# A Nanobody Against a Cyanobacterial MPN Domain

The surface covered by this nanobody lay across helices and loops of an MPN domain-containing protein from Cyanobacteriota. It mixed methionines, leucines, a proline and a tryptophan with charged side chains and exposed backbone. All structures and binding outcomes described here came from computation rather than measurement.

Target: MQVKSEHLEIIRAHAQECYPQECCGVLLGTIEEDERVLVEVVRTENGWNEEMAERLEEMGMRGKTKLERYTIAPQTLLTLQKDARSRHLQIVGFYHSHPDYPAVPSECDRLLAWQDYHYIIVSVIEGRATVINDWVLDRDRQFQPSPLENILNTDTHK

Starting nanobody: QWQLVESGGGLVQAGGSLRLSCTASGFTDIILLVGWYRQTAGNEREWVAFILLNGGTEYADSVKGRFTISRDNAKNTVYLQMNSLKPEDTAVYYCAALTQSRDGDRLRYNVYWGQGTPVTVSS

Predicted structure:
């Protein structure tokens, strides 16, 4: 995915602000000749809470599925998809943070992931954002590393 | 009003197959996942499988490799394909849905259960 330094700084800042909790958000952009170009980082609230944990316990699923980390509310996703379409953008991916853990997907991340999206993971060690990695699901729903191409110089004239 | 309706249960011989259906209607909330459960008389309800909104699936070890959960969004229906059935699979099968809604600034979560469909596997 092609990104700008300002996008990465928004992600780092959000991850540090939420530490020691996981942050999450949505990546809006364009697809140009099989290349995803990030245009906007949308910070979102974490949809996981104690009520969700209670419902999962009621369903006998607590500890069986590892659904205890984060979620982006599906109604939030629908609203963002509609807004992005009206702006000639699309959702190209998502991001979340790993407090005190590597920027590598977990089984929970794989289970919750959508096909055909990029997943940016930022490691936050002792409150400081460190490694940022980009991941995509392959056809077997296994995460593979993807190049995160930082574009430093942007033309201020179209 | 919301409904979850299971169907496809019945009597089948060991080694046979059945396909259960769970059709959702009347929901205003977003359905985050649909799960299949089963219960025998005098026992607790047992989780069997689930499917997430994103298409992700998980299975209990006792059915892994024999059962397949799938979804048809056009029909608002989740299926459980049960192959290589054993007498131990005899139970009443229930579907359940976890939903999400927004109440002002707050996210709300609810669980809904169907009424069940009986499955009998004879030896």
């Amino acid at each position: 995915m092609q990104v700008k330094s300002e996008h990465l700084e928004i992600i780092r800042a959000h991850a540090q602000e939420c530490y020691p909790q996981e942050c999450c958000g949505v990546l809006l952009g364009t697809i140009e000749e099989d290349e995803r170009v990030l245009v906007e980082v949308v910070r979102t609230e974490n949809g996981w809470n104690e009520e969700m944990a209670e419902r999962l316990e009621e369903m006998g699923m607590r500890g069986k599925t590892k659904l205890e980390r984060y979620t982006i509310a599906p109604q939030t996703l629908l609203t963002l998809q509609k807004d992005a379409r009206s702006r000639h953008l699309q959702i190209v991916g998502f991001y979340h943070s790993h407090p005190d853990y590597p920027a590598v997907p977990s089984e929970c991340d794989r289970l919750l992931a959508w096909q055909d999206y990029h997943y940016i993971i930022v490691s936050v060690i002792e409150g400081r954002a460190t490694v940022i990695n980009d991941w995509v699901l392959d056809r077997d729903r296994q995460f593979q590393p993807s190049p995160l191409e930082n574009i430093l110089n942007t033309d201020t004239h179209k | 009003q919301w409904q979850l309706v299971e169907s496809g249960g019945g009597l089948v011989q060991a080694g046979g197959s059945l396909r259960l259906s769970c059709t959702a209607s009347g929901f205003t909330d977003i359905i985050l996942l649909v799960g299949w459960y089963r219960q025998t008389a005098g026992n607790e309800r047992e989780w069997v499988a689930f499917i997430l909104l994103n298409g992700g699936t998980e299975y209990a070890d006792s059915v892994k490799g024999r059962f397949t959960i799938s979804r048809d969004n056009a029909k608002n229906t989740v299926y459980l394909q049960m192959n290589s059935l054993k007498p131990e699979d005899t139970a009443v099968y229930y579907c359940a849905a976890l939903t999400q809604s927004r109440d002002g600034d707050r996210l709300r979560y609810n669980v809904y259960w169907g009424q069940g469909t009986p499955v009998t596997v004879s030896s």

Residues were numbered sequentially along each chain, not by an antibody scheme. Each variant was built on and compared with the working design, the best one up to that point.

## 1. N54V, L107Y and Y109W

In the binder's CDR2, Asn54 hydrogen-bonded to the backbone of target Leu111, Leu112 and Ala113. In CDR3, Leu107 touched target Gly47 and Ala73, while Tyr109 bonded to target Gly47 and Glu51 and lay against Asn49, Met52 and Arg55.

Predicted affinity decreased, and the mutations were dropped. The variant could not be placed reliably on the target, so no single cause could be identified.

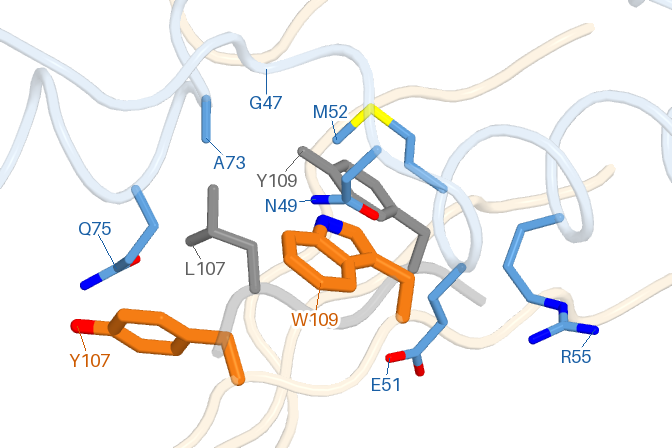
Y109W and L107Y, with old side chains in gray, new ones in orange, and target residues including Gly47, Glu51 and Ala73 in blue. The close-ups each come from a single predicted structure, whose polar contacts are dashed; the text goes by what most predictions agree on, which may be fewer bonds.

## 2. L98M, Y109R and N110R

Binder Leu98 rested on target Arg55 and Met59. Nearby, binder Tyr109 spanned target Gly47 to Arg55, and binder Asn110 only grazed Arg55.

By the model, this variant was more likely to bind, and it became the working design. Met98 additionally reached target Met52 and Leu56, plausibly because its flexible chain fitted among them. Arg109 kept the bond to Gly47 and added a hydrogen bond to target Asn49 and a salt bridge to Glu51. Arg110 remained peripheral. The credit could not be assigned to any one mutation.

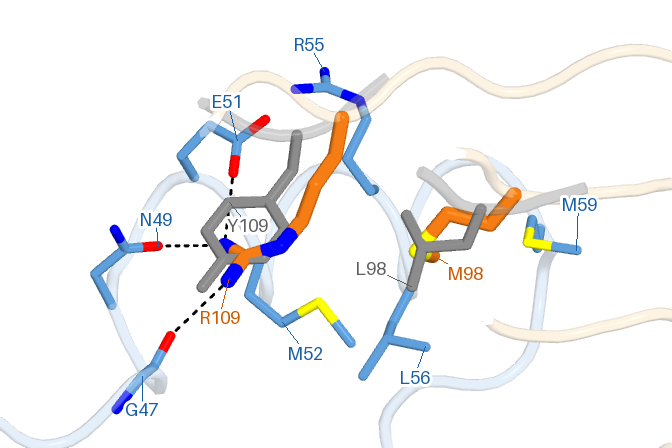
Y109R and L98M beside target Asn49, Glu51, Met52, Arg55, Leu56 and Met59.

## 3. L32F

Leu32, in the binder's CDR1, touched target Pro74. Phenylalanine lowered predicted affinity, so leucine stayed. The ring met target Met52 instead of the proline, suggesting that the larger side chain could not use the same niche.

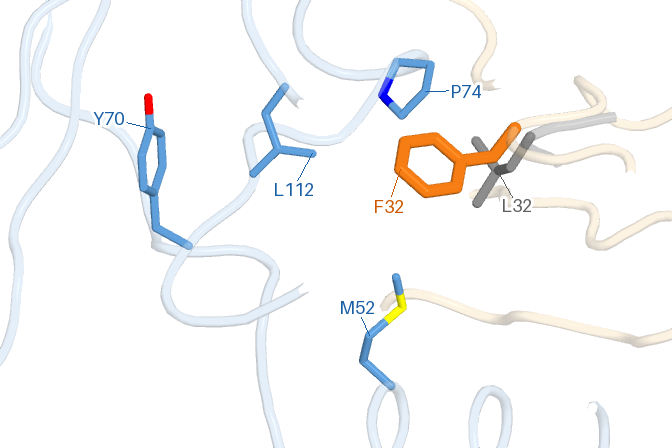
L32F with target Met52, Tyr70, Pro74 and Leu112.

## 4. N54S

Binder Asn54 bonded to the target backbone from Leu111 to Ala113 and leaned on Trp114. With serine, predicted affinity increased, and the mutation was carried forward.

Ser54 kept the bond to Leu111, and its backbone bonded to target Arg141. Binder Leu52 also gained contact with target Leu67 and Leu112. A smaller polar residue may have let CDR2 settle closer, outweighing the bonds given up.

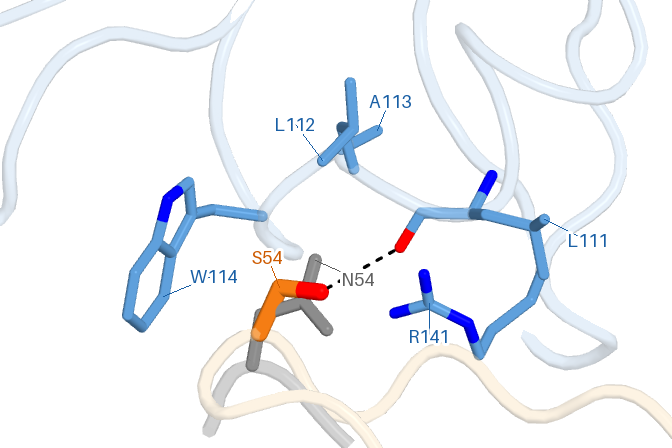
N54S beside target Leu111, Leu112, Ala113, Trp114 and Arg141.

## 5. L53H

Binder Leu53 lay against target Pro74 and Trp114. The histidine variant was far less likely to bind, by the model, and was discarded. No dependable complex emerged, but a polar imidazole was probably a poor substitute for leucine against these largely nonpolar rings.

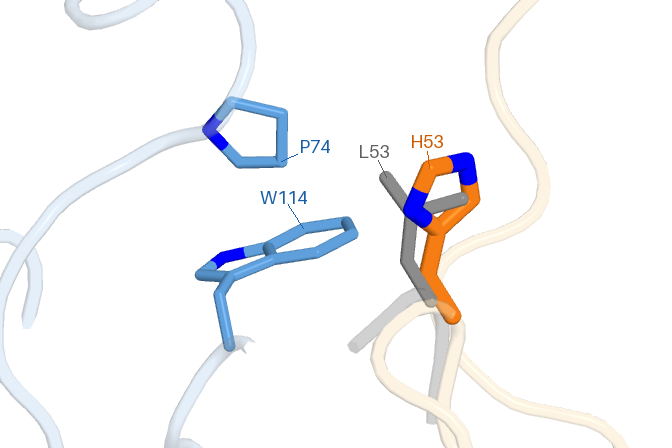
L53H with target Pro74 and Trp114.

## 6. V111W

Val111, in the binder's CDR3, touched target Arg55, Glu58 and Met59. Predicted affinity fell sharply with tryptophan, and valine was retained. The binding geometry was uncertain, although an indole may simply have been too large to sit against this helix.

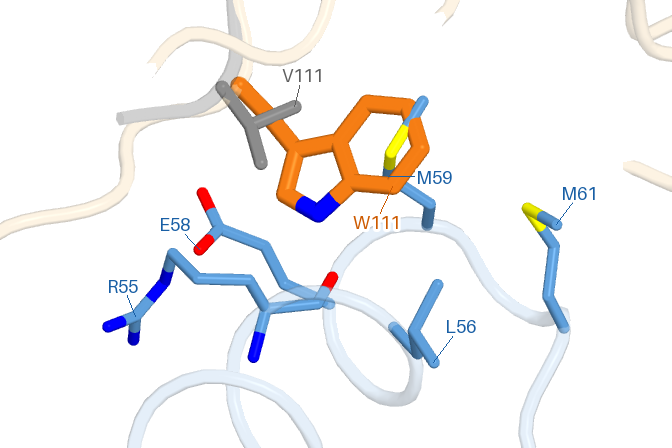
V111W laid onto the earlier design's pose, near target Arg55, Glu58 and Met59.

## 7. S54I, G56M and E58R

All three mutations fell in CDR2. Ser54 bonded to target Leu111 and Arg141, which Gly56 only brushed. Binder Glu58 contacted target Thr65, Lys66 and Leu111 and hydrogen-bonded to the Lys66 backbone.

The model rated this variant much less likely to bind, and the working design stood. With no reliable placement, lost hydrogen bonds, added bulk and charge reversal all remained possible causes.

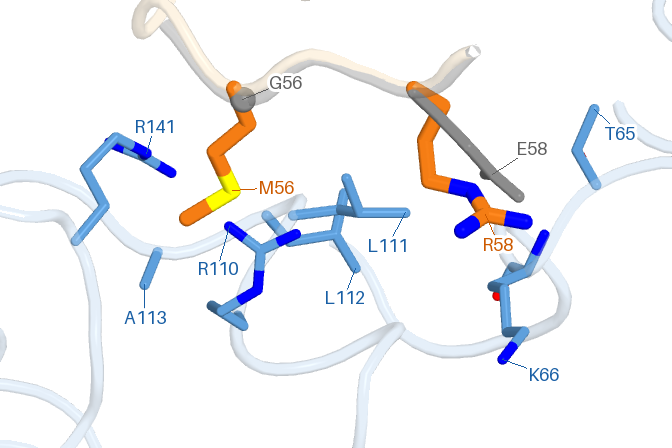
E58R and G56M laid onto the earlier design's pose, near target Thr65, Lys66, Leu111 and Arg141.

## 8. E58N

Binder Glu58, which held the backbone of target Lys66, was now mutated alone. A large decrease in predicted affinity followed, and glutamate was kept.

Asn58 merely skimmed target Lys64, and binder Trp47 shifted from target Thr65 to Lys64. The shorter, neutral amide probably could not replace a carboxylate reaching toward the loop's backbone.

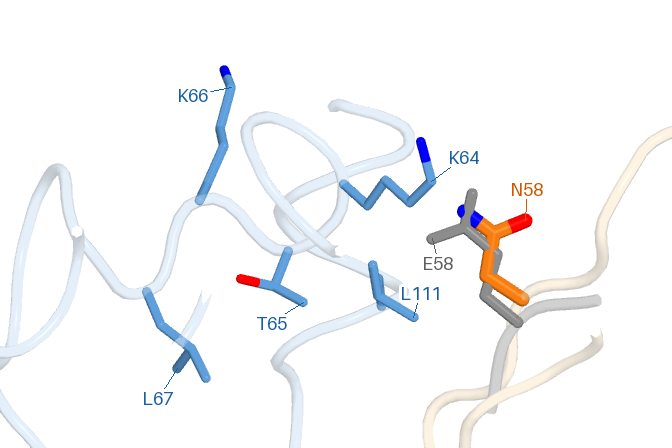
E58N beside target Lys64, Thr65, Lys66 and Leu111.

## 9. S54I

Binder Ser54 bonded to target Leu111 and Arg141 and touched Leu112 and Trp114. Isoleucine alone reduced predicted affinity greatly and was not adopted. The model found no convincing arrangement. A branched hydrocarbon cannot replace a hydroxyl's hydrogen bond, and it may also have crowded the target loop.

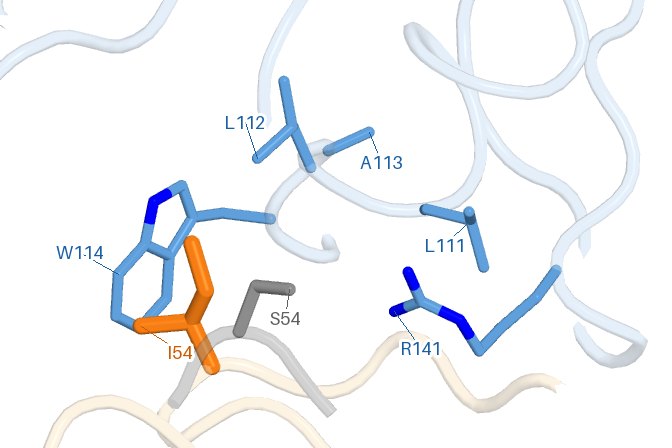
S54I laid onto the earlier design's pose, near target Leu111, Leu112, Trp114 and Arg141.

## 10. L32V, L53F and S54R

Binder Leu32 and Leu53 both touched target Pro74, and binder Leu53 and Ser54 both touched target Trp114. Binding became far less likely in the model, and none of the mutations was kept. The complex was poorly defined. Enlarging adjacent CDR2 residues may have spoiled their fit, but the individual effects were not separable.

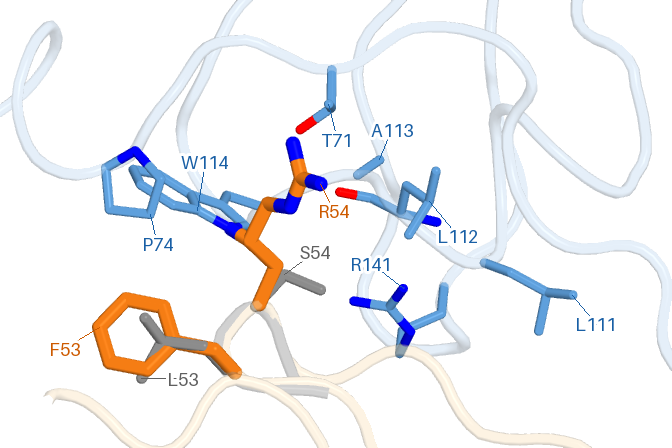
S54R and L53F with target Pro74, Leu111, Trp114 and Arg141.

## 11. R109Y

Binder Arg109 formed a salt bridge with target Glu51 and hydrogen bonds with Gly47 and Asn49. Restoring the original tyrosine increased predicted affinity, giving a new working design.

Tyr109 kept the bond to the Gly47 backbone and rested on target Asn49 and Met52. Binder Gln100 gained contact with target Ala73 and Pro74, and binder Ser54 bonded to the backbone of target Leu112. The ring's fit apparently mattered more than the salt bridge. By inference, the gain in variant 2 came from L98M, N110R or both.

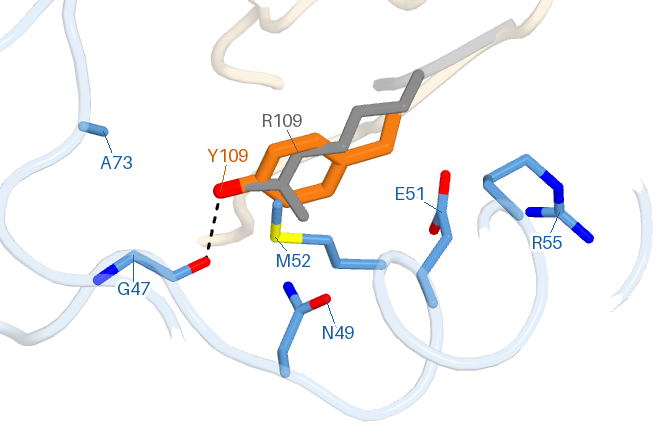
R109Y beside target Gly47, Asn49, Glu51 and Met52.

## 12. S54I

In the updated working design, Ser54 bonded to the backbone of target Leu111 and Leu112 and touched Trp114. Predicted affinity again dropped steeply with isoleucine, so serine remained.

Ile54 contacted target Leu77 and Trp114 and bonded to the latter through its own backbone, but the bonds to Leu111 and Leu112 were gone. Nonpolar contact seemed a poor exchange for them.

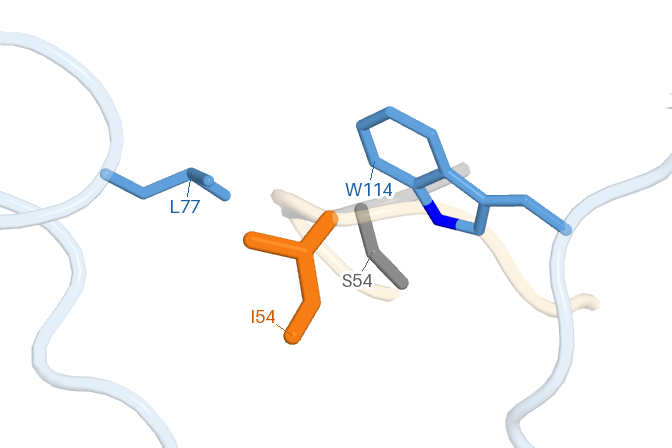
S54I with target Leu77 and Trp114, the old binder laid onto the new pose.

## 13. E58D, M98L and L107P

Binder Glu58 engaged target Thr65 and Lys66, and binder Met98 lay among target Met52, Arg55, Leu56 and Met59. Binder Leu107 touched target Gly47 and Ala73, with a backbone hydrogen bond to Asn49.

This combination was much less likely to bind, by the model, and was set aside. Leu98 kept methionine's partners, but Asp58 had no lasting contact and Pro107 only grazed target Glu51. Aspartate's shorter reach and proline's missing backbone NH were both plausible causes.

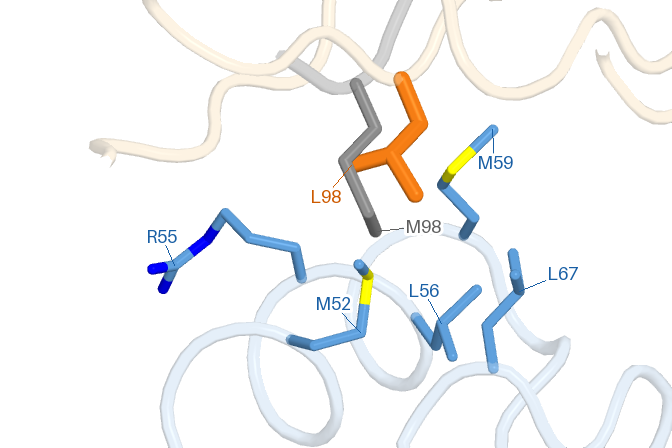
M98L among target Met52, Arg55, Leu56 and Met59.

## 14. L53E, E58D and L107P

The same mutations of binder Glu58 and Leu107, partners of target Lys66 and Asn49 respectively, were combined with one at Leu53, which touched target Pro74 and Trp114. Predicted affinity decreased, and the working design was unchanged.

Glu53 kept only Trp114, and Pro107 made glancing contacts. Here Asp58 did reach the Lys66 backbone, which may explain why the loss was smaller than in variant 13.

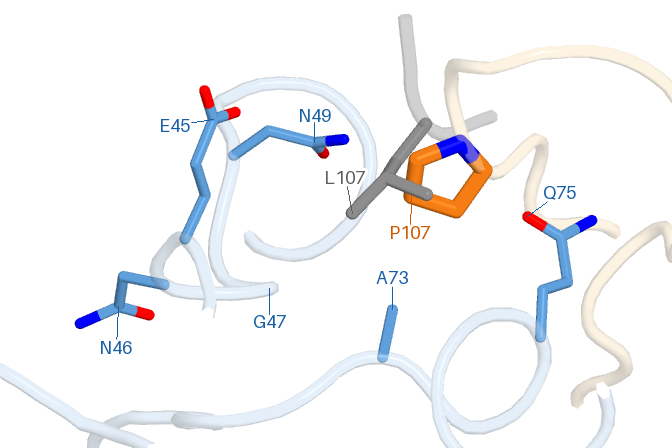
L107P near target Gly47, Asn49, Ala73 and Gln75.

## 15. G56R

Binder Gly56 made only faint contact with target Leu111 and Arg141. Arginine brought a large fall in predicted affinity and was rejected. No trustworthy structure was available to explain it. Crowding, repulsion from Arg141 or a need for glycine's flexibility could each have contributed.

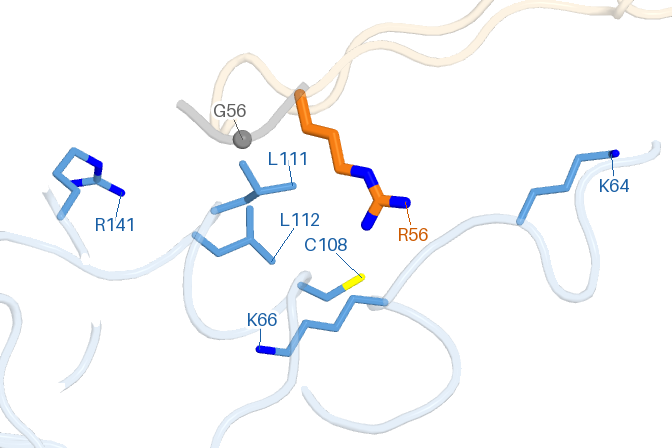
G56R with target Lys66, Leu111, Leu112 and Arg141.

## The resulting design

Variant 11 was the best overall. It differed from the start by N54S, L98M and N110R, had a confidently modelled interface, and was predicted to be far more likely to bind.

Final nanobody: QWQLVESGGGLVQAGGSLRLSCTASGFTDIILLVGWYRQTAGNEREWVAFILLSGGTEYADSVKGRFTISRDNAKNTVYLQMNSLKPEDTAVYYCAAMTQSRDGDRLRYRVYWGQGTPVTVSS

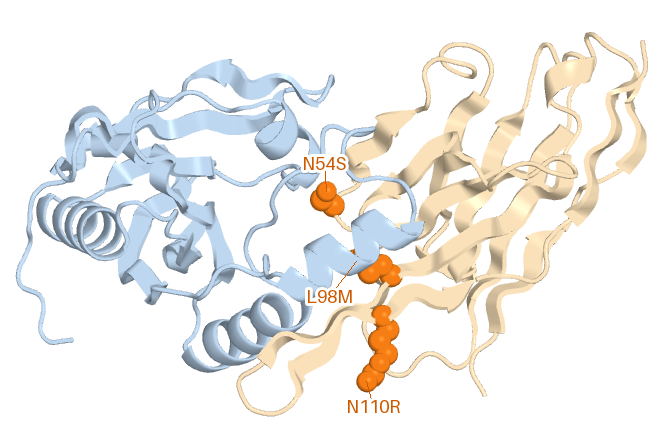
The whole final complex, with the target in pale blue, the binder in pale orange, and side chains that differ from the start as orange spheres.

## What the target asked of a binder

In CDR2, the predictions favored polar side chains matched to exposed target backbone: a small serine at 54 for Leu111 and Leu112, and a long-reaching glutamate at 58 for Lys66. They also favored glycine at 56, leucine at 53 against target Pro74 and Trp114, and leucine over phenylalanine at 32 in CDR1.

In CDR3, they preferred tyrosine to arginine at 109, against target Asn49 and Met52, and a compact valine at 111. The best design also placed Met98 on the target's Met52 to Met59 helix and Leu107 by target Gly47 and Ala73, although neither position was tested alone.

The predictions argued against bulky residues at binder positions 56 and 111, isoleucine at 54, histidine at 53 and a shortened side chain at 58. Proline at 107 was also suspect, though it appeared only alongside other mutations.